Minibinder mutations against an actinomycete ACT domain-containing protein

Target sequence: MGAAFHRVEVSVSDPGEMRSLREHLRRVPGVEVTQIPGTPADGELGVWDVLQVVAAGSGALAVAARSLPAFIRSRRSNVSVTVETTNRTVTITVDNVDDAMPIVEKALDA

Starting binder, 66 residues: DEEIERLLDEIAEEYPEAEDSVDILRLVLRVARRARRPGNVEFRDPSLSPEIQEELNRILAMIQAQ

Predicted starting complex, target first:
């Protein structure tokens, strides 16, 4: 991927859901999934690993992003989602990932 | 709440190039109203001038402060 690639990064507070989410996202056609170790900020001990989902186009990322609510809803974990395109970077952390989805989809459409 | 929407409308009128980013912040406002504990939102649009970006980030901070 070049410097202008599209990606969605997802972090969830439950480590058990992280493994299941990683395997689910790896099945989405056209994406590559990498787990990146979390880096604690000063004074923080609960930093979670991040799943970086990368694709050449925003369509595969939208499919991956739309699959998130079904995987996360039952846990009601805090979710951090970052969308990066050439024009925008949006990070949102919410209790319910369904609330975040309109924002993620708008950022991917741009 | 109405003050924030007015500020967003003013930016979209003055800077048409920021309309998509203003739409994103309108969605952030709706999420903040719905959630009792809205999450942290960070926003950056490198296509916008630093002045517009600063205004949008100020409004984002107002949304998150309520």
């Amino acid at each position: 991927m070049g410097a202008a690639f599209h990606r969605v990064e997802v972090s969830v507070s439950d480590p058990g859901e992280m493994r299941s989410l990683r395997e689910h996202l790896r099945r989405v056609p056209g994406v590559e999934v990498t787990q990146i170790p979390g880096t604690p900020a000063d004074g923080e001990l609960g930093v979670w690993d991040v799943l970086q989902v990368v694709a050449a186009g925003s369509g595969a990322l939208a499919v991956a992003a739309r699959s998130l609510p079904a995987f996360i809803r039952s846990r009601r974990s805090n979710v951090s989602v970052t969308v990066e395109t050439t024009n925008r970077t949006v990070t949102i952390t919410v209790d319910n990932v369904d609330d975040a989805m309109p924002i993620v989809e708008k950022a991917l459409d741009a | 709440d109405e003050e924030i929407e007015r500020l967003l409308d003013e930016i979209a009128e003055e800077y048409p190039e920021a309309e998509d980013s203003v739409d994103i912040l309108r969605l952030v406002l709706r999420v903040a109203r719905r959630a009792r504990r809205p999450g942290n939102v960070e926003f950056r649009d490198p296509s916008l001038s630093p002045e517009i970006q600063e205004e949008l980030n100020r409004i984002l901070a107002m949304i998150q402060a309520q």

The site on this ACT domain-containing protein from Actinomycetes consists of a strand, Arg88 to Val94, its flanking loop residues Asn87 and Asp95, and a helical face running from Asp99 to Lys106 and Ala107. The starting binder pairs its own strand with the target's through the backbones of Asn40, Glu42 and Arg44. Its second helix lays Ile24, Leu27, Val28 and Val31 against the target's helix.

All structures and changes in binding described here come from computational prediction, and none is a laboratory measurement. Each step mutates the best design so far, the incumbent, and is compared with it. Mutations always refer to the binder.

Step 1, p.Pro46Lys, is predicted to stabilize the complex greatly. Position 46 lies in the loop just after the binder's strand, where proline only rests against target Asn87. Lysine keeps that contact and adds a backbone-to-backbone hydrogen bond with Asn87, which binder Ser47 now touches too. Proline has no amide hydrogen to donate and restricts the backbone, so the gain plausibly comes from letting the strand pairing run further, more than from lysine's charge. The variant becomes the incumbent.

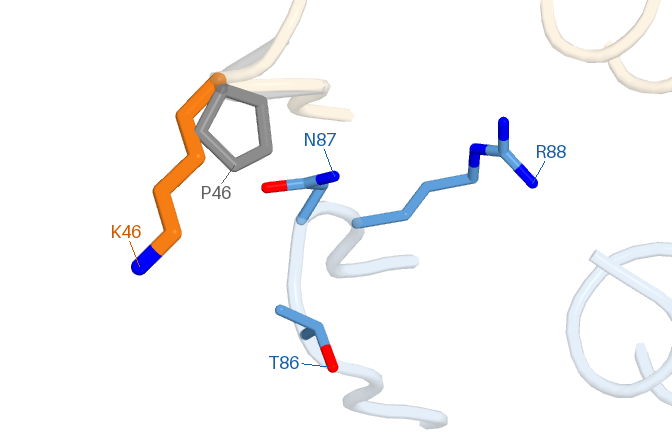
The site of p.Pro46Lys, with the old side chain in gray, the new one in orange, and target Thr86, Asn87 and Arg88 in blue. Here and below, any dashes link polar atoms that lie close in one sampled model; a bond that most other predictions lack is treated as absent in the text.

Step 2 combines p.Leu27Ser/p.Arg44Glu and ranks higher. In the second helix, Leu27 lies against target Pro102, Ile103 and Lys106, whereas the small, polar serine meets only Ile103. On the strand, Glu44 makes the same backbone hydrogen bond to target Thr89 as arginine does. Binder Val31 gains a contact with Pro102, and Lys46 stops packing against Asn87. These shifts offer no clear cause, and this step alone cannot divide the credit. Both mutations are carried forward.

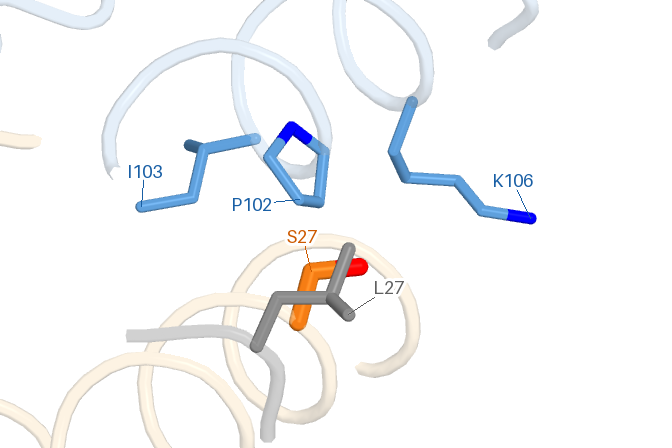
The p.Leu27Ser mutation beside target Pro102, Ile103 and Lys106.

With p.Asp45Gln, step 3 ranks far lower. Asp45, at the end of the binder's strand, packs against target Arg88 and forms a salt bridge with it. Glutamine still touches the arginine and hydrogen-bonds to it, but is longer and uncharged. Added contacts from binder Ile24 to Arg88 and from Lys46 to Asn87 do not make up the difference, which suggests that the charge pair matters. Asp45 stays.

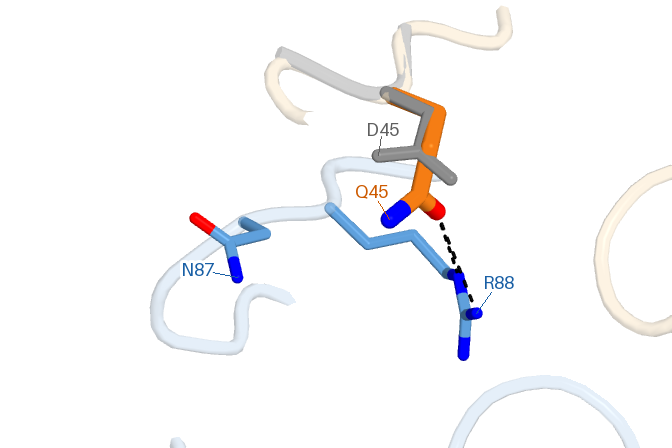
The p.Asp45Gln mutation with target Asn87 and Arg88.

Step 4, p.Asp45Asn, is predicted to impair binding. Asparagine has nearly the size and shape of aspartate and still lies against target Arg88, but the salt bridge is gone. So close a substitution points to the negative charge itself as the useful feature, and the incumbent is unchanged.

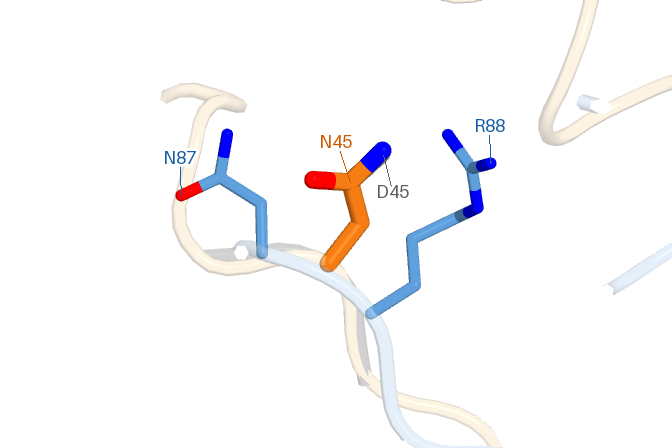
Target Asn87 and Arg88 around the p.Asp45Asn mutation.

In step 5, p.Asp45Tyr is predicted to destabilize the complex severely. The variant yields no reliable binding pose, so its contacts cannot be read. Tyrosine replaces the carboxylate facing target Arg88 with a bulky neutral ring. Like both amides, it cannot form the salt bridge, the likeliest common reason that all three fall behind. It is discarded.

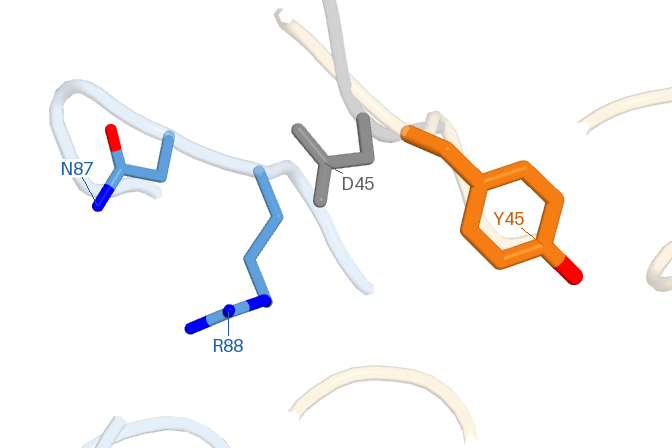
A close-up of p.Asp45Tyr next to target Asn87 and Arg88.

Step 6 introduces p.Val31Tyr, which ranks lower. Val31, in the second helix, sits against target Asp99, Pro102 and Ile103. Tyrosine keeps Asp99 and Ile103 and reaches Val94 and Ala100, but gives up Pro102. A compact aliphatic side chain may fit this helical surface better than a long ring with a polar tip, even though the ring reaches further. Valine is retained.

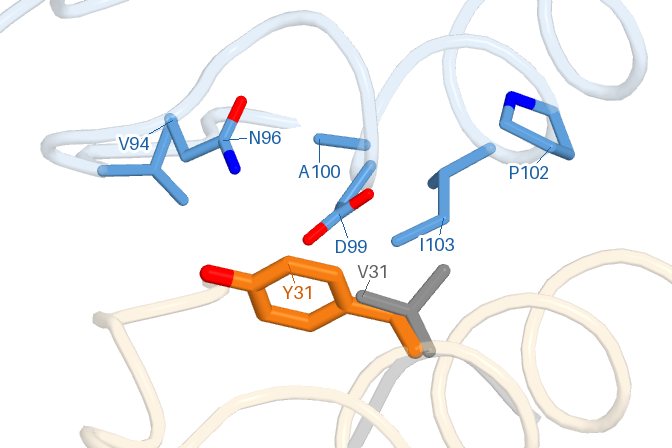
The p.Val31Tyr mutation among target Val94, Asn96, Asp99, Ala100, Pro102 and Ile103.

Step 7, p.Val41Ala, is predicted to impair binding severely. Val41 is on the binder's strand and packs against target Ile92, while the alanine variant cannot be placed on the target with confidence. Alanine offers less hydrophobic surface and favors strand conformations less than valine does, so both the packing and the strand itself may suffer. The mutation is dropped.

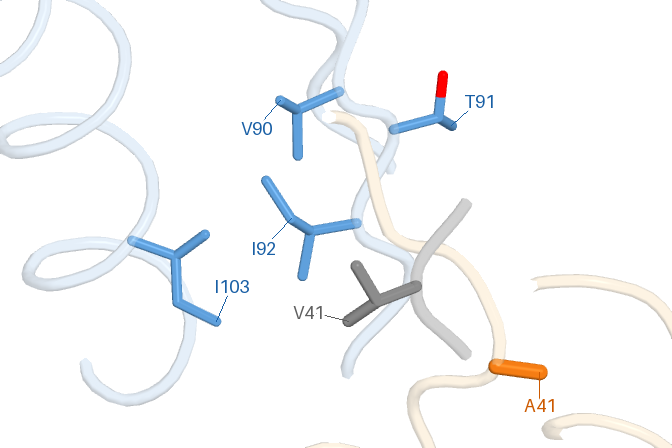
The p.Val41Ala variant laid onto the earlier design's pose, with target Val90, Thr91, Ile92 and Ile103.

At step 8, p.Val41Thr ranks far below the incumbent. Again there is no dependable pose to compare with valine's packing on target Ile92. Threonine keeps valine's branched shape and suits a strand, but trades a methyl group for a hydroxyl. Taken with alanine, this suggests that the position needs both sufficient bulk and a fully nonpolar surface. Val41 remains.

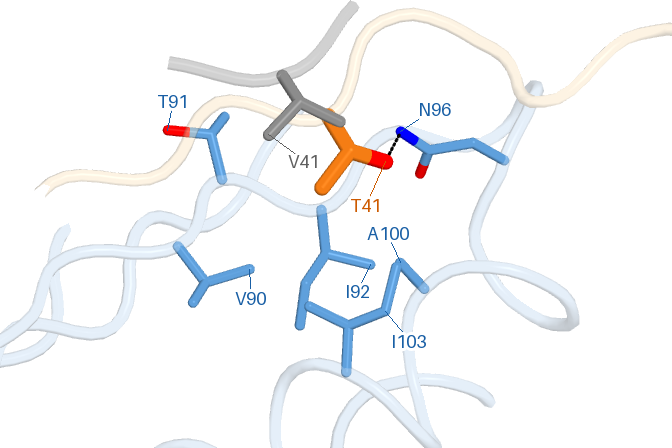
The p.Val41Thr mutation with target Val90, Thr91, Ile92, Asn96, Ala100 and Ile103.

In step 9, p.Asn40Pro is predicted to destabilize the complex. Asn40 begins the binder's strand and makes a backbone hydrogen bond with target Thr93. Proline only grazes Thr91, Ile92 and Thr93, and the backbone of binder Gly39 bonds to Thr93 instead. Elsewhere, Lys46 regains its packing on Asn87 and Val31 loses Pro102. The rigid ring probably fits poorly at this end of the paired strands, and it is not kept.

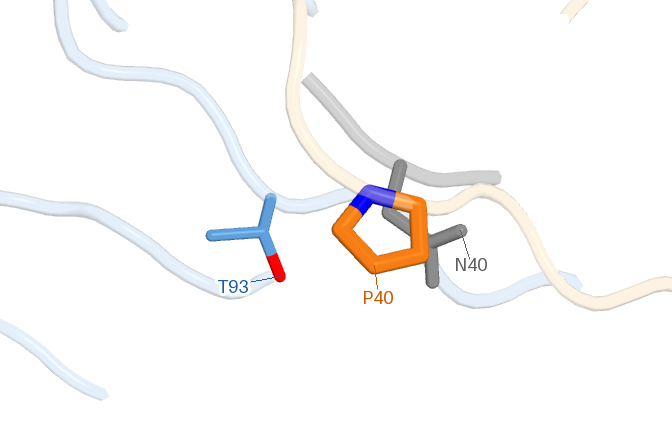
The p.Asn40Pro mutation opposite target Thr93.

Step 10, p.Ile59Ala, leaves predicted binding about the same. The position is in the binder's third helix, and neither residue makes a lasting contact with the target. Trimming the side chain here therefore removes nothing directly from the interface. The incumbent keeps Ile59.

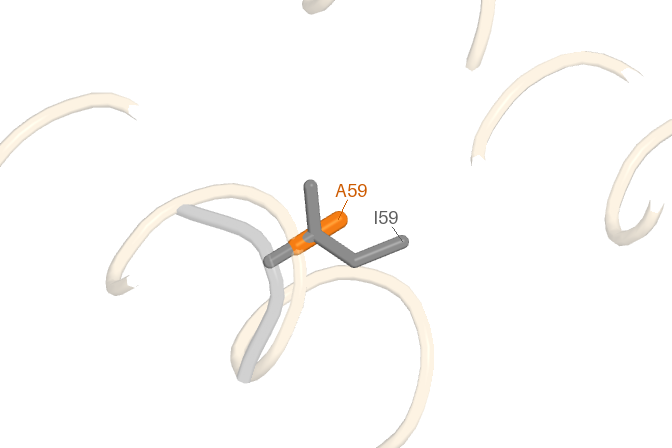
A close-up of p.Ile59Ala, with no target residue near enough to draw.

Step 11, p.Glu2Ser, is predicted to improve binding. Position 2 is at the start of the first helix, where neither glutamate nor serine consistently touches the target. The contacts do not explain the result, though an indirect effect through the helix end or the binder's net charge is possible. This variant takes over as the incumbent.

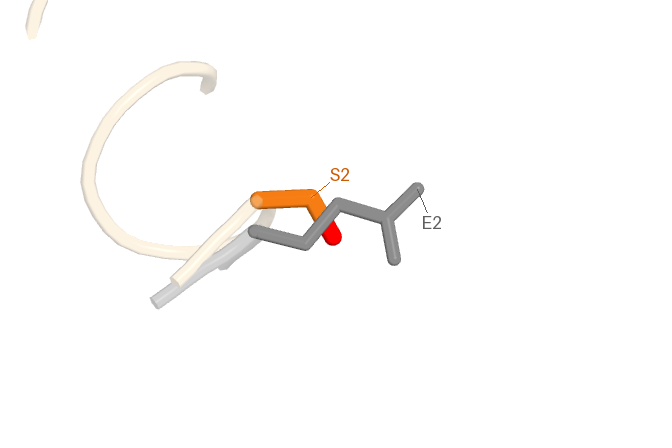
A close-up of p.Glu2Ser, too far from the target for any of its residues to be drawn.

With p.Ser27Asp, step 12 ranks lower. In the current incumbent, Ser27 touches target Ile103 and Lys106. Aspartate keeps Lys106 and forms a salt bridge with it, but loses Ile103. A charge held so close to the backbone may sit badly beside that hydrophobic residue, and aspartate is also a poor helix former. The new salt bridge is not enough, and serine stays.

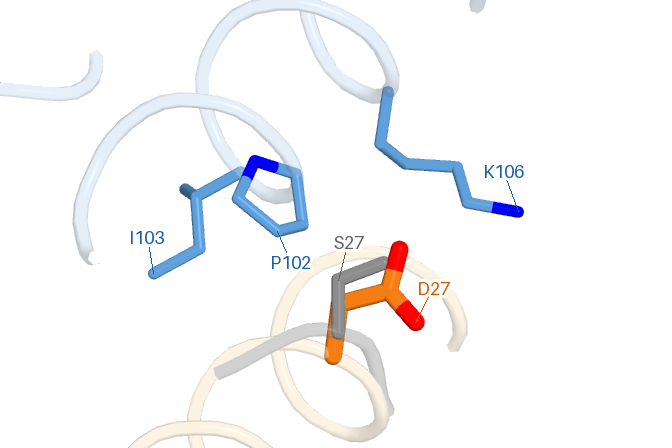
The p.Ser27Asp mutation facing target Pro102, Ile103 and Lys106.

Step 13 applies p.Asn40Pro to the incumbent that now carries Ser2, and it is predicted to impair binding. This time Pro40 keeps a backbone hydrogen bond with target Thr93, and binder Gly39 also bonds to that residue. Loss of that contact therefore cannot account for both proline results, and an unfavorable constraint on the backbone is the more consistent inference. Asn40 is retained.

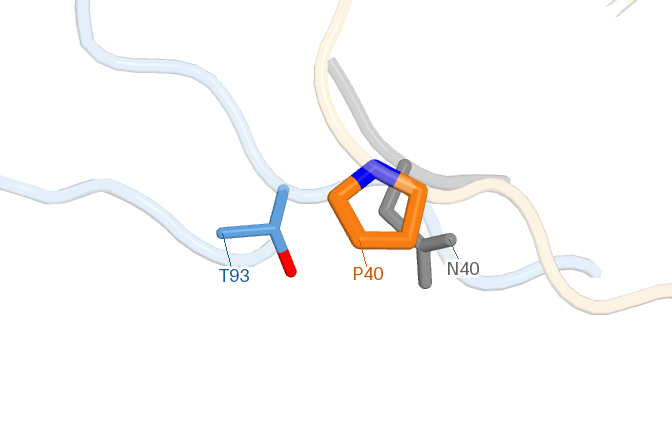
Target Thr93 beside p.Asn40Pro in the Ser2 background.

Step 14, p.Ala35Gly, is predicted to destabilize the complex greatly. Ala35 sits in the loop between the binder's second helix and its strand, only brushing target Asp99. Glycine makes no steady contact, although neighboring binder Arg36 now packs against Asp99 and forms a salt bridge with it. So small a lost contact hardly explains so large a drop. Glycine may instead loosen the connection that holds helix and strand in position together. The incumbent stands.

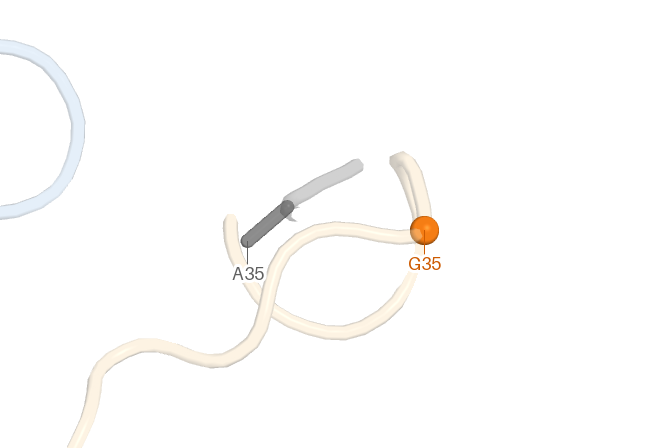
The p.Ala35Gly mutation, with the old binder laid onto the new pose and no target residue close enough to draw.

Step 15 pairs p.Asp20Glu/p.Asn40Pro and ranks lower. In the incumbent's second helix, Asp20 touches target Ala110. The longer glutamate keeps that contact and also reaches Arg88, packing against it and forming a salt bridge. Pro40 bonds to the backbone of target Thr93 and packs on it, with binder Gly39 again adding a backbone bond. Proline alone already ranks lower, so it may account for the decline, while the effect of Glu20 by itself is unknown. Neither mutation is kept.

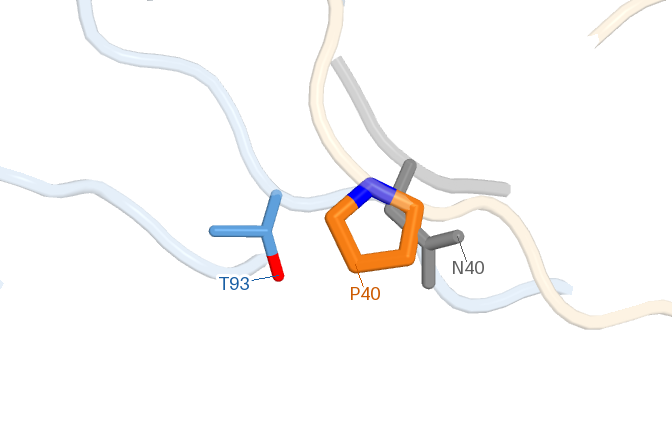
The p.Asn40Pro mutation of the paired variant, with target Thr93.

Step 16, p.Glu44Arg, ranks about level with the incumbent. It restores the starting residue, and the backbone hydrogen bond to target Thr89 persists. Since reversing the charge matters so little, this strand position seems to work through its main chain. It also suggests that p.Leu27Ser supplies the gain in step 2, although the background now includes Ser2. Glu44 stays.

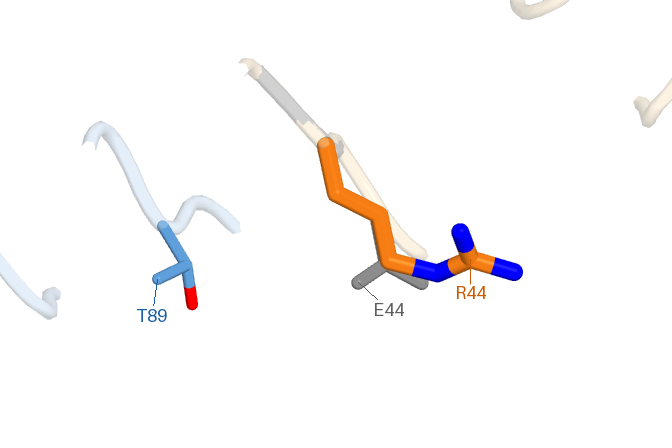
The p.Glu44Arg mutation across from target Thr89.

In step 17, p.Ser27Glu makes no appreciable difference to predicted binding. Glutamate keeps serine's contacts with target Ile103 and Lys106 and adds Pro102, while binder Asp23 stops packing on Lys106. Its extra methylene may let it lie along Ile103 with the charge further out than aspartate can manage. Because glutamate touches the same residues as the original leucine, small size alone is unlikely to explain serine's apparent advantage over leucine. Serine is retained.

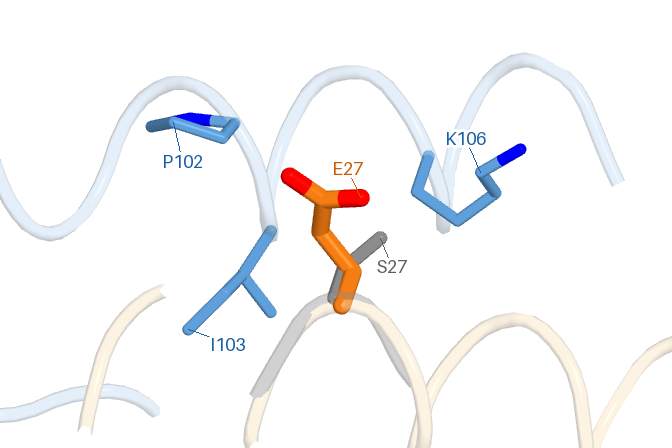
The p.Ser27Glu mutation against target Pro102, Ile103 and Lys106.

The best design overall is the incumbent from step 11. It carries p.Glu2Ser/p.Leu27Ser/p.Arg44Glu/p.Pro46Lys, ranks far higher than the starting binder, and has a confidently predicted interface.

Final sequence: DSEIERLLDEIAEEYPEAEDSVDILRSVLRVARRARRPGNVEFEDKSLSPEIQEELNRILAMIQAQ

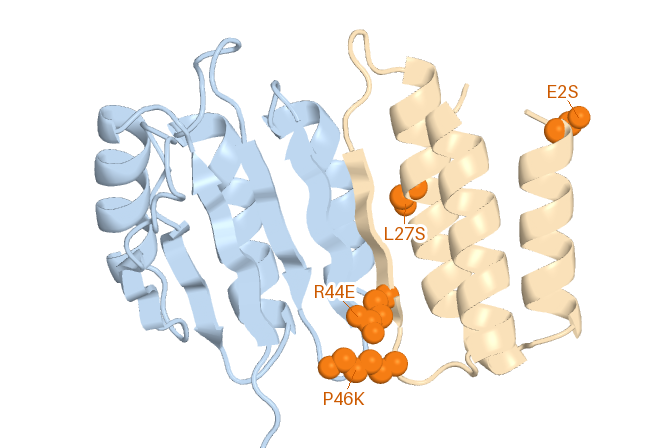
The whole final complex, with the target in pale blue, the binder in pale orange, and side chains that differ from the start as orange spheres.

Against this target, the predictions favor a binder strand that pairs with target Thr93, Thr91 and Thr89 through positions 40, 42 and 44, with backbone bonding continuing from position 46 to Asn87. Proline is best avoided at both 40 and 46, while 44 accepts either charge. The most demanding side chains tested on this strand are nonpolar, branched Val41 against target Ile92 and negatively charged Asp45 against target Arg88. Shrinking the first, making it polar or neutralizing the second is predicted to weaken binding.

On the helical side, the predictions favor compact Val31 over tyrosine beside target Pro102 and Ile103, and serine or glutamate over aspartate at 27. Binder Ile24, Val28 and Phe43 supply further hydrophobic packing, and Arg37 pairs with target Asp95, though none of these is tested by mutation. The connecting loop does better with alanine than glycine at 35, and Ser2 is favored for reasons the interface does not reveal. Extra salt bridges are no guarantee of better predicted binding, since the variants that gain one here all rank lower.